Fitting a small helical binder to a glutathione S-transferase domain

How does a small protein cover a surface where oily side chains lie among charged ones? Burying the first kind is favorable, while burying the second costs their bonds to water. This site, on a glutathione S-transferase C-terminal domain-containing protein from Gammaproteobacteria, has both. Our binder has 74 residues, with two helices joined by a loop. All structures and changes in binding here are computed predictions, with no laboratory measurement behind them.

Target: MEWETRARYDESIFFVLTELEQGLWTNGKHRFALPEEHRVSDILPTATFEFNKAVSTLSHWFDGDRFVLGEQFTMADIILAHTLNWAESFEFVVPEKLLNYKNRMYAREACKRALAKAG

Starting binder: SEEEKLIKKYMKKMDKQKYLKKKVAKEADNGYEGTDNDDDIDEEFEELFEMLLEAQIEMDKIIKEIKKARKKKS

Co-folded model of the target and the binder:
Amino acid sequence: MEWETRARYDESIFFVLTELEQGLWTNGKHRFALPEEHRVSDILPTATFEFNKAVSTLSHWFDGDRFVLGEQFTMADIILAHTLNWAESFEFVVPEKLLNYKNRMYAREACKRALAKAG
Amino acid sequence: SEEEKLIKKYMKKMDKQKYLKKKVAKEADNGYEGTDNDDDIDEEFEELFEMLLEAQIEMDKIIKEIKKARKKKS
Repeated sequence: MEWETRARYDESIFFVLTELEQGLWTNGKHRFALPEEHRVSDILPTATFEFNKAVSTLSHWFDGDRFVLGEQFTMADIILAHTLNWAESFEFVVPEKLLNYKNRMYAREACKRALAKAG
Repeated sequence: SEEEKLIKKYMKKMDKQKYLKKKVAKEADNGYEGTDNDDDIDEEFEELFEMLLEAQIEMDKIIKEIKKARKKKS
């Protein structure tokens, strides 16, 4: 029972940090972080395509209701909500249900306290 | 070289964000134990989220400065 929950948690975090995040990393690198001679502007549409595919995959197993693992808030929600916020900041298309979820996570009192300290 | 300084600063913040997310994932021994209380995040997890948000806010500011510097050169 605990191992099954831990496995789902690890799988969710792994998906977010690899599949979901990689298009954002690629976009940021080729727009801002790489030296000009190493930037490949033609890769930017591929980064968008890959993010759209990853967020579509996420939508197949998480509809934005409650929390990513189900009934309880976990650190996986922090990681996912932050990544969705990053995608929104880069003007990637995030489905409305997932944006609503992200806003709900950011509206939690502990998250509002963290935002106030960070800002 | 102004743009080069900004790019290096951005890369440092990207690396910090990456490190913090890995740290959150590693500290997960208790992180998957959920809570019904919306206010009940232990102090360590709140602190890590604060640092993650700070890195993102700084990256957004640097992006604006890079865009401004590039427009000035065009």

Replacements are always in the binder, and each round builds on the current lead.

Q: What does E27Y+F45M+M59K+K73R do to the starting design?

A: It scores above it and becomes the current lead. Y27, in the first helix, gains a contact with target M75. In the second helix, F45 touched only that methionine, whereas flexible M45 also reaches target F73, T74 and I78. K59 and R73 make little or no contact. Fuller coverage of this oily patch may explain the gain, though no replacement is isolated.

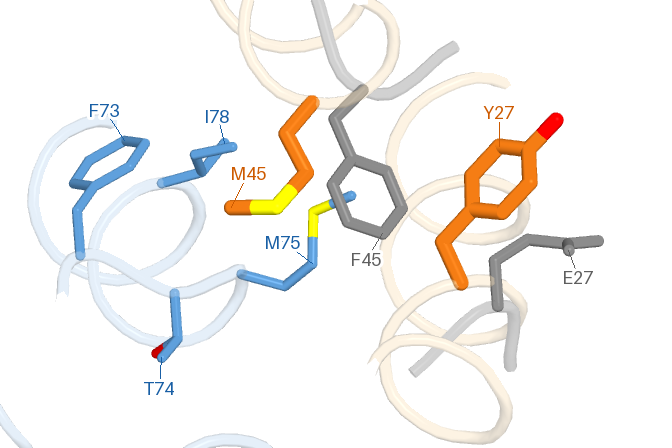
F45M and E27Y by target F73, T74, M75 and I78, with old side chains gray, new ones orange and target residues blue. Each close-up shows one of several predicted models, with close polar atoms joined by dashes; the text counts only contacts that most of the models share.

Q: How does K21R+Y27L+L52A+Q56F fare?

A: It scores far below the current lead, with no reliable placement on the target. Binder K21 had lain against target L17 and I79 while pairing with target E21. Binder Y27, L52 and Q56 had touched target M75, H82 and W86, respectively. Any of these could matter.

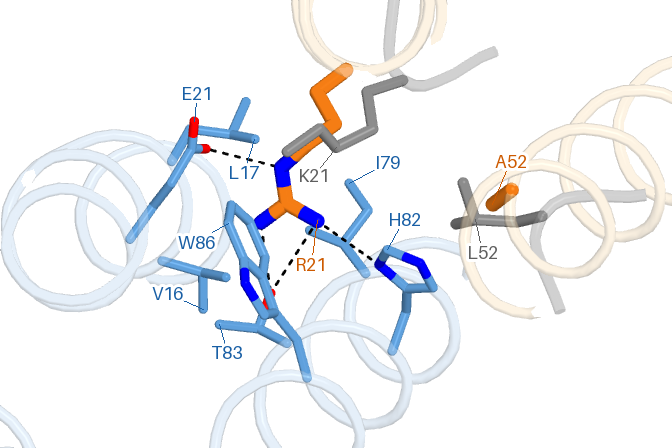
K21R and L52A near target L17, E21, I79 and H82.

Q: And E3F+E46K+L53I?

A: Again the model cannot settle on a complex, and the variant falls far below. Binder E3 only grazed the target, but E46 formed a salt bridge with target R108, which lysine would probably repel. Binder L53 had nestled among target Y106, C111, A114 and L115.

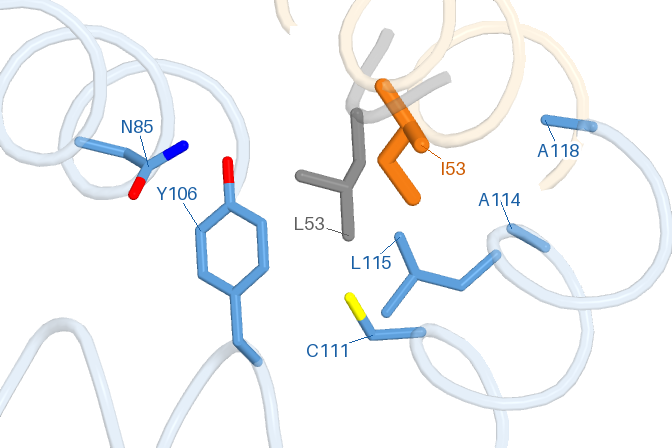
L53I among target Y106, C111, A114 and L115.

Q: What comes of V24I alone?

A: This scores above the current lead and replaces it. Both side chains rest on target M75 and I79 from the first helix, so the extra carbon plausibly fills the same hydrophobic space more snugly.

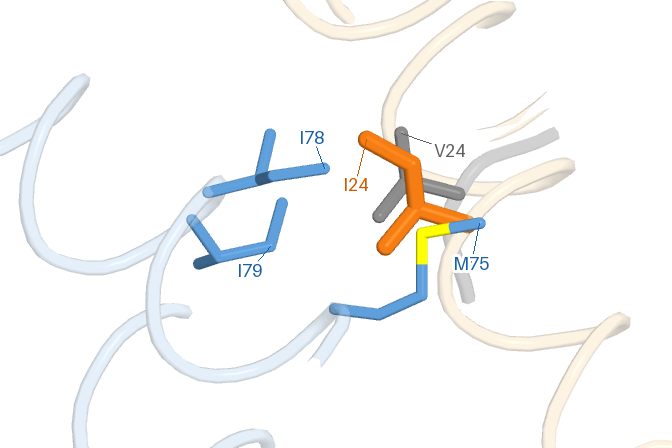
V24I beside target M75, I78 and I79.

Q: Where does M14W+Q17R+M45T+D60S land?

A: Far below, without a dependable pose. Binder M14 had touched target W25 and W86, M45 had covered the patch around target M75, and D60 had hydrogen-bonded to target S89. Binder Q17 only brushed target H82. The effects cannot be separated.

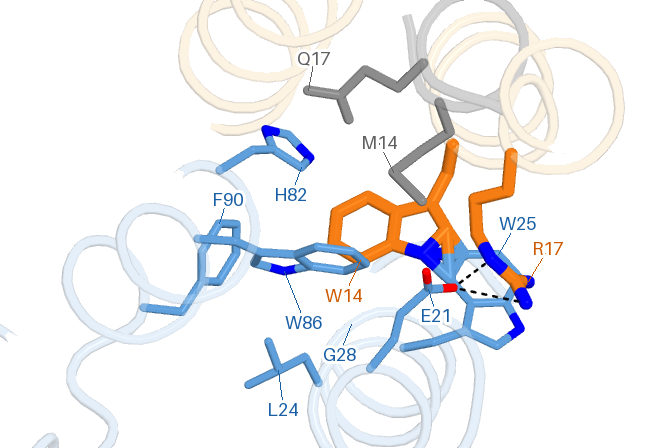
M14W and Q17R near target W25, H82 and W86.

Q: What about M11R+Y32F+E46R?

A: It scores below the current lead. Binder R11 gives up methionine's contact with target W25 but hydrogen-bonds to the backbone of target A33. In the loop, F32 touches target T74, where Y32 touched target M1. Binder R46 loses the bridge to target R108 and sits near target R113, making repulsion a reasonable suspect.

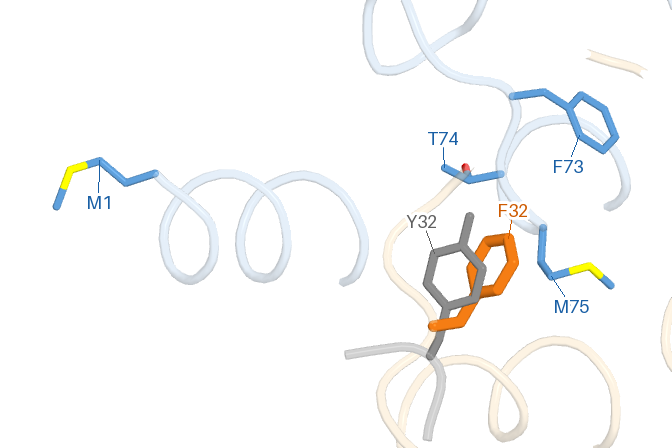
Y32F near target M1, F73, T74 and M75.

Q: What happens with L52Y?

A: The design scores far below. Leucine rested on target H82; tyrosine keeps that contact, adds a hydrogen bond to it and reaches target I79. Meanwhile binder K21 loses its packing on that histidine, and binder F49 leaves target A81. Perhaps the ring crowds its neighbors. New contacts alone do not guarantee improvement.

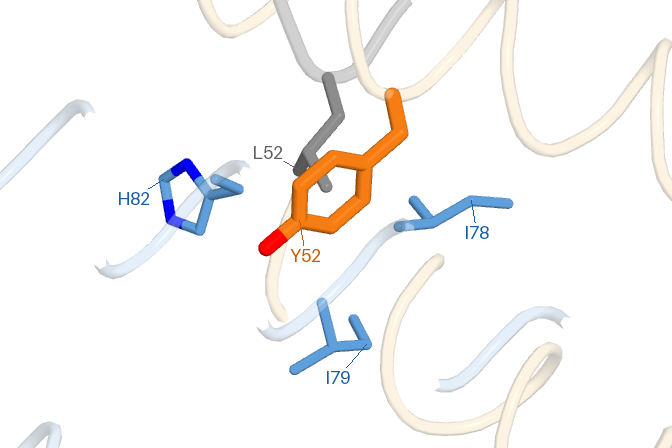
L52Y beside target I78, I79 and H82.

Q: How does D29Y+Y32L+L52Q+R70T compare?

A: It ends far below the current lead, with no trustworthy binding arrangement. The replacements remove binder D29's salt bridge to target R6 and the side chain with which binder R70 bonded to target R31's backbone. They also alter the residues touching target M1 and H82, so the cause stays open.

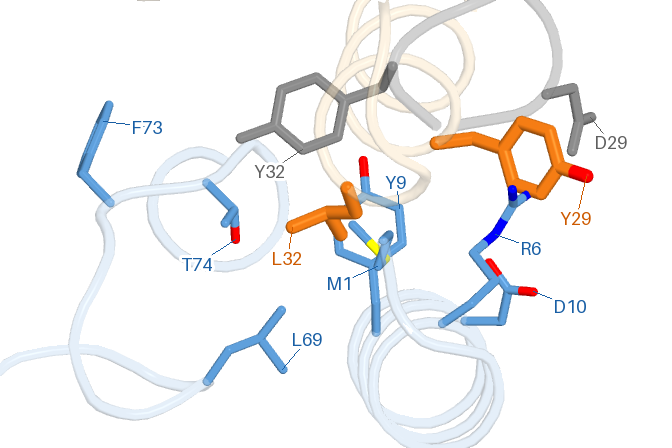
Y32L and D29Y near target M1, R6 and Y9, with the variant laid onto the earlier pose.

Q: What follows from M14Q+E46D+R70E?

A: It scores about level, and the current lead stays. Binder D46 preserves the bridge to target R108, suggesting that charge matters more than length here. Binder Q14 keeps target W25 but loses W86. Binder E70 gives up a backbone hydrogen bond but removes a positive charge near target R39, and these may offset each other.

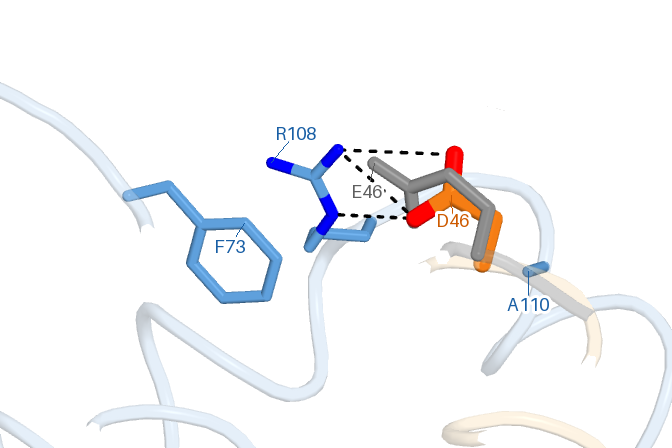
E46D near target F73, R108 and A110.

Q: And F49W+L52I+K59Y?

A: This one scores far below. Binder F49 sat in a pocket lined by target F73, I78, A81, M105, Y106, R108 and C111. Tryptophan gains target A114 but loses A81, Y106 and R108, hinting at a poorer fit. Binder I52 still touches target H82, and Y59 reaches target F90. Any of the three may share the blame.

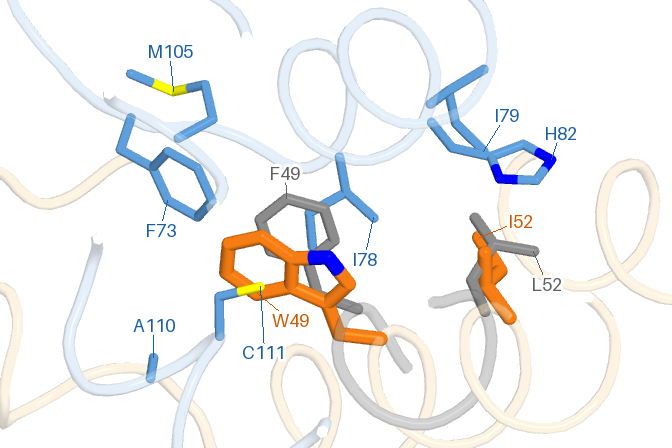
F49W and L52I by target F73, I78, H82, M105 and C111.

Q: What does F49D do by itself?

A: It comes in below the current lead. Aspartate hydrogen-bonds to target H82 and pairs with target R108, but of the ring's packing partners it retains only target I78. The polar bonds apparently cannot repay the lost hydrophobic burial.

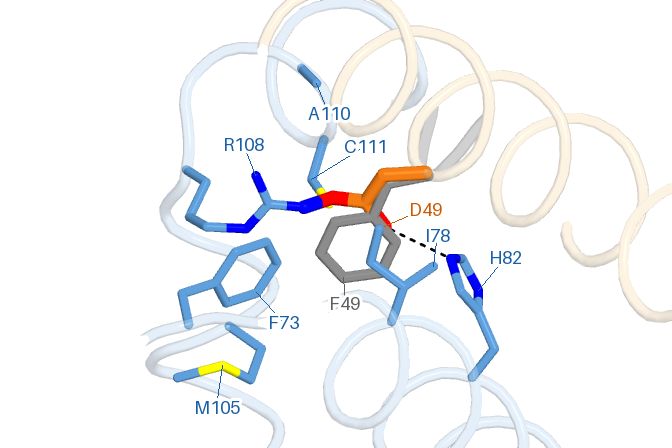
F49D near target F73, I78, H82 and R108.

Q: Does M45V change anything?

A: It scores about even, so M45 stays. Valine keeps target M75 while losing F73 and T74. Those extra contacts seem dispensable, which cautions against crediting them for the first round's gain.

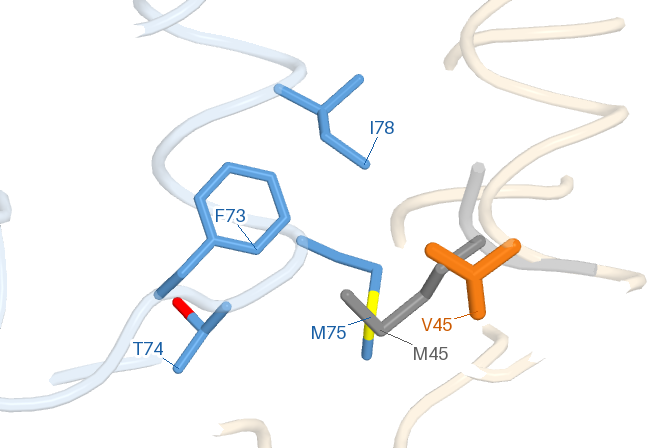
M45V by target F73, T74, M75 and I78.

Q: What is the result of M11R+L53A+E54L?

A: It scores above the current lead, and all three carry forward. Binder R11 again bonds to target A33's backbone. In the second helix, A53 keeps only target C111 of leucine's four partners, while L54 trades a salt bridge with target K117 for packing on target A114, K117 and A118. Lysine's long carbon chain can serve as an oily surface, so coverage may have moved usefully along the helix.

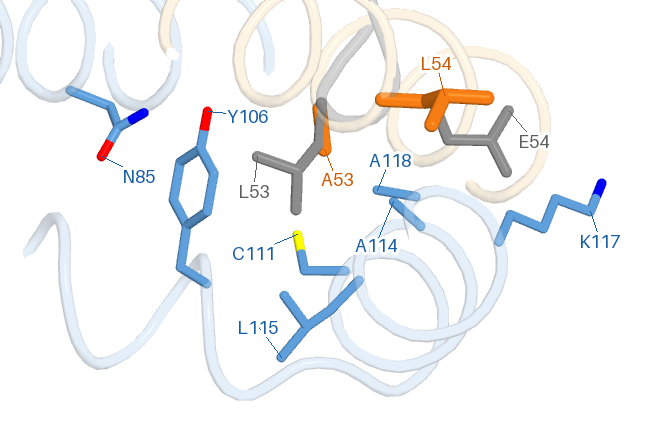
L53A and E54L near target C111, A114, K117 and A118.

Q: How about E3D+Y10D+K67R+R73F?

A: The variant scores far below, and the binder shifts position. Binder Y10 had covered target F32 and A33, whereas D10 touches target P35. Binder R67 gains a salt bridge to target E91, and D3 and F73 make no lasting contact. Losing the aromatic ring may have loosened the first helix, but this is not isolated.

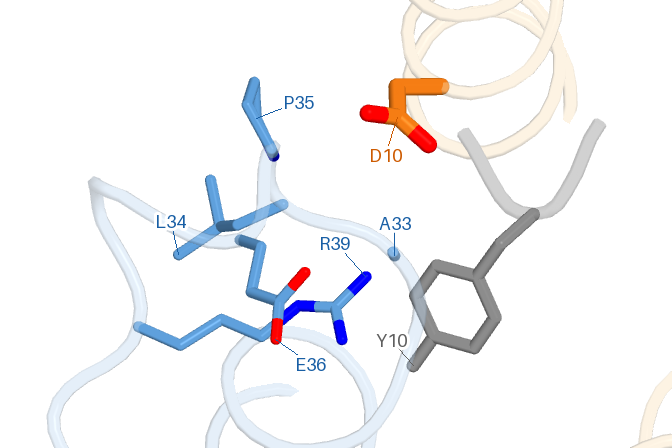
Y10D near target A33, L34 and P35, with the old binder laid onto the new pose.

Q: What does I7Q+D29A+E33I+D36K bring?

A: It scores above the current lead and takes over. In the loop, binder E33 had no stable partner, but I33 packs against target M1, L69 and T74, and its backbone bonds to target Q72. Binder Q7 turns a glancing contact into a hydrogen bond with target L34's backbone. Binder A29 bonds through its backbone to target R6, while K36 only skims target Q72. A better anchored loop is one plausible explanation.

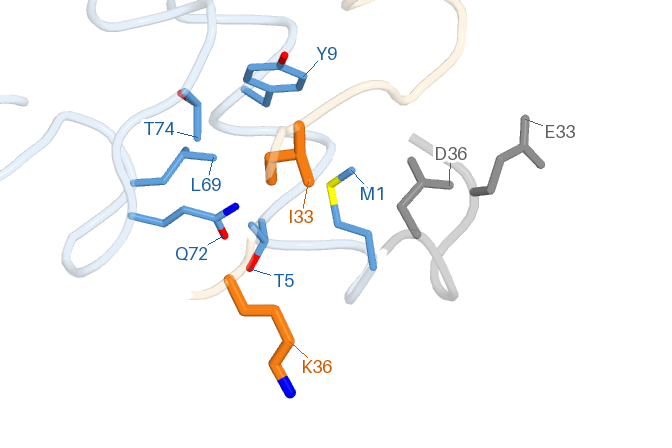
E33I and D36K near target M1, L69, Q72 and T74, with the old binder laid onto the new pose.

Q: What is the effect of A28G?

A: It scores below the current lead. Binder A28, at the end of the first helix, packed on target Y9 and made a backbone hydrogen bond to target R6. Glycine hardly reaches that tyrosine, and binder I33 loses target L69 and Q72. The missing methyl and added flexibility may unsettle the loop.

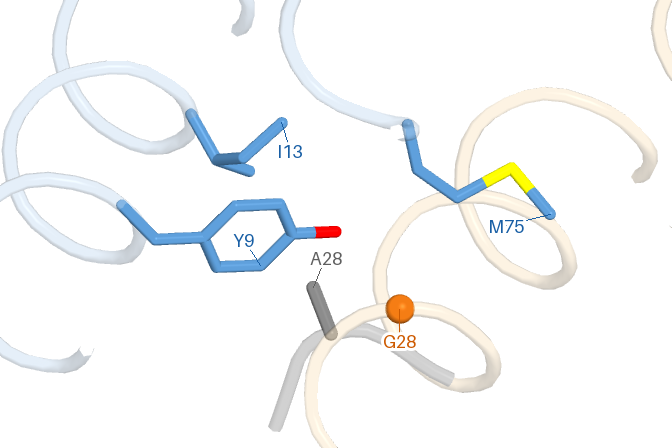
A28G beside target Y9, I13 and M75.

The best design is therefore the one made by I7Q+D29A+E33I+D36K. It also carries E27Y+F45M+M59K+K73R, V24I and M11R+L53A+E54L, and scores far above the start, with a confidently predicted interface.

Final binder: SEEEKLQKKYRKKMDKQKYLKKKIAKYAANGYIGTKNDDDIDEEMEELFEMLALAQIEKDKIIKEIKKARKKRS

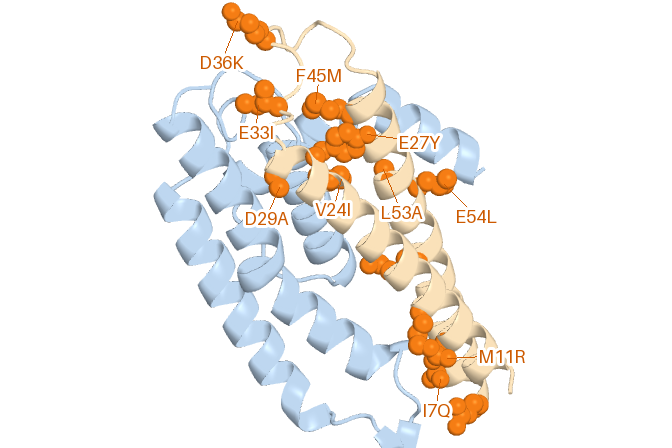
The final complex, with the target pale blue, the binder pale orange and side chains that differ from the start as orange spheres.

What does this target want? Single replacements give the clearest evidence. At binder positions, the predictions favor isoleucine at 24 against target M75 and I79, phenylalanine at 49 in the hydrophobic pocket, leucine at 52 against target H82, and alanine at 28 against target Y9. Position 45 accepts methionine or valine.

Grouped replacements suggest, less firmly, an acid at binder position 46 facing target R108, lysine at 21 facing target E21, and aromatic rings at 10 and 27. They also support hydrophobic side chains at 33 and 54, and hydrogen-bond donors at 7 and 11 for the target's backbone. The predictions argue against tyrosine at 52, aspartate at 49, glycine at 28 and, tentatively, a positive charge at 46.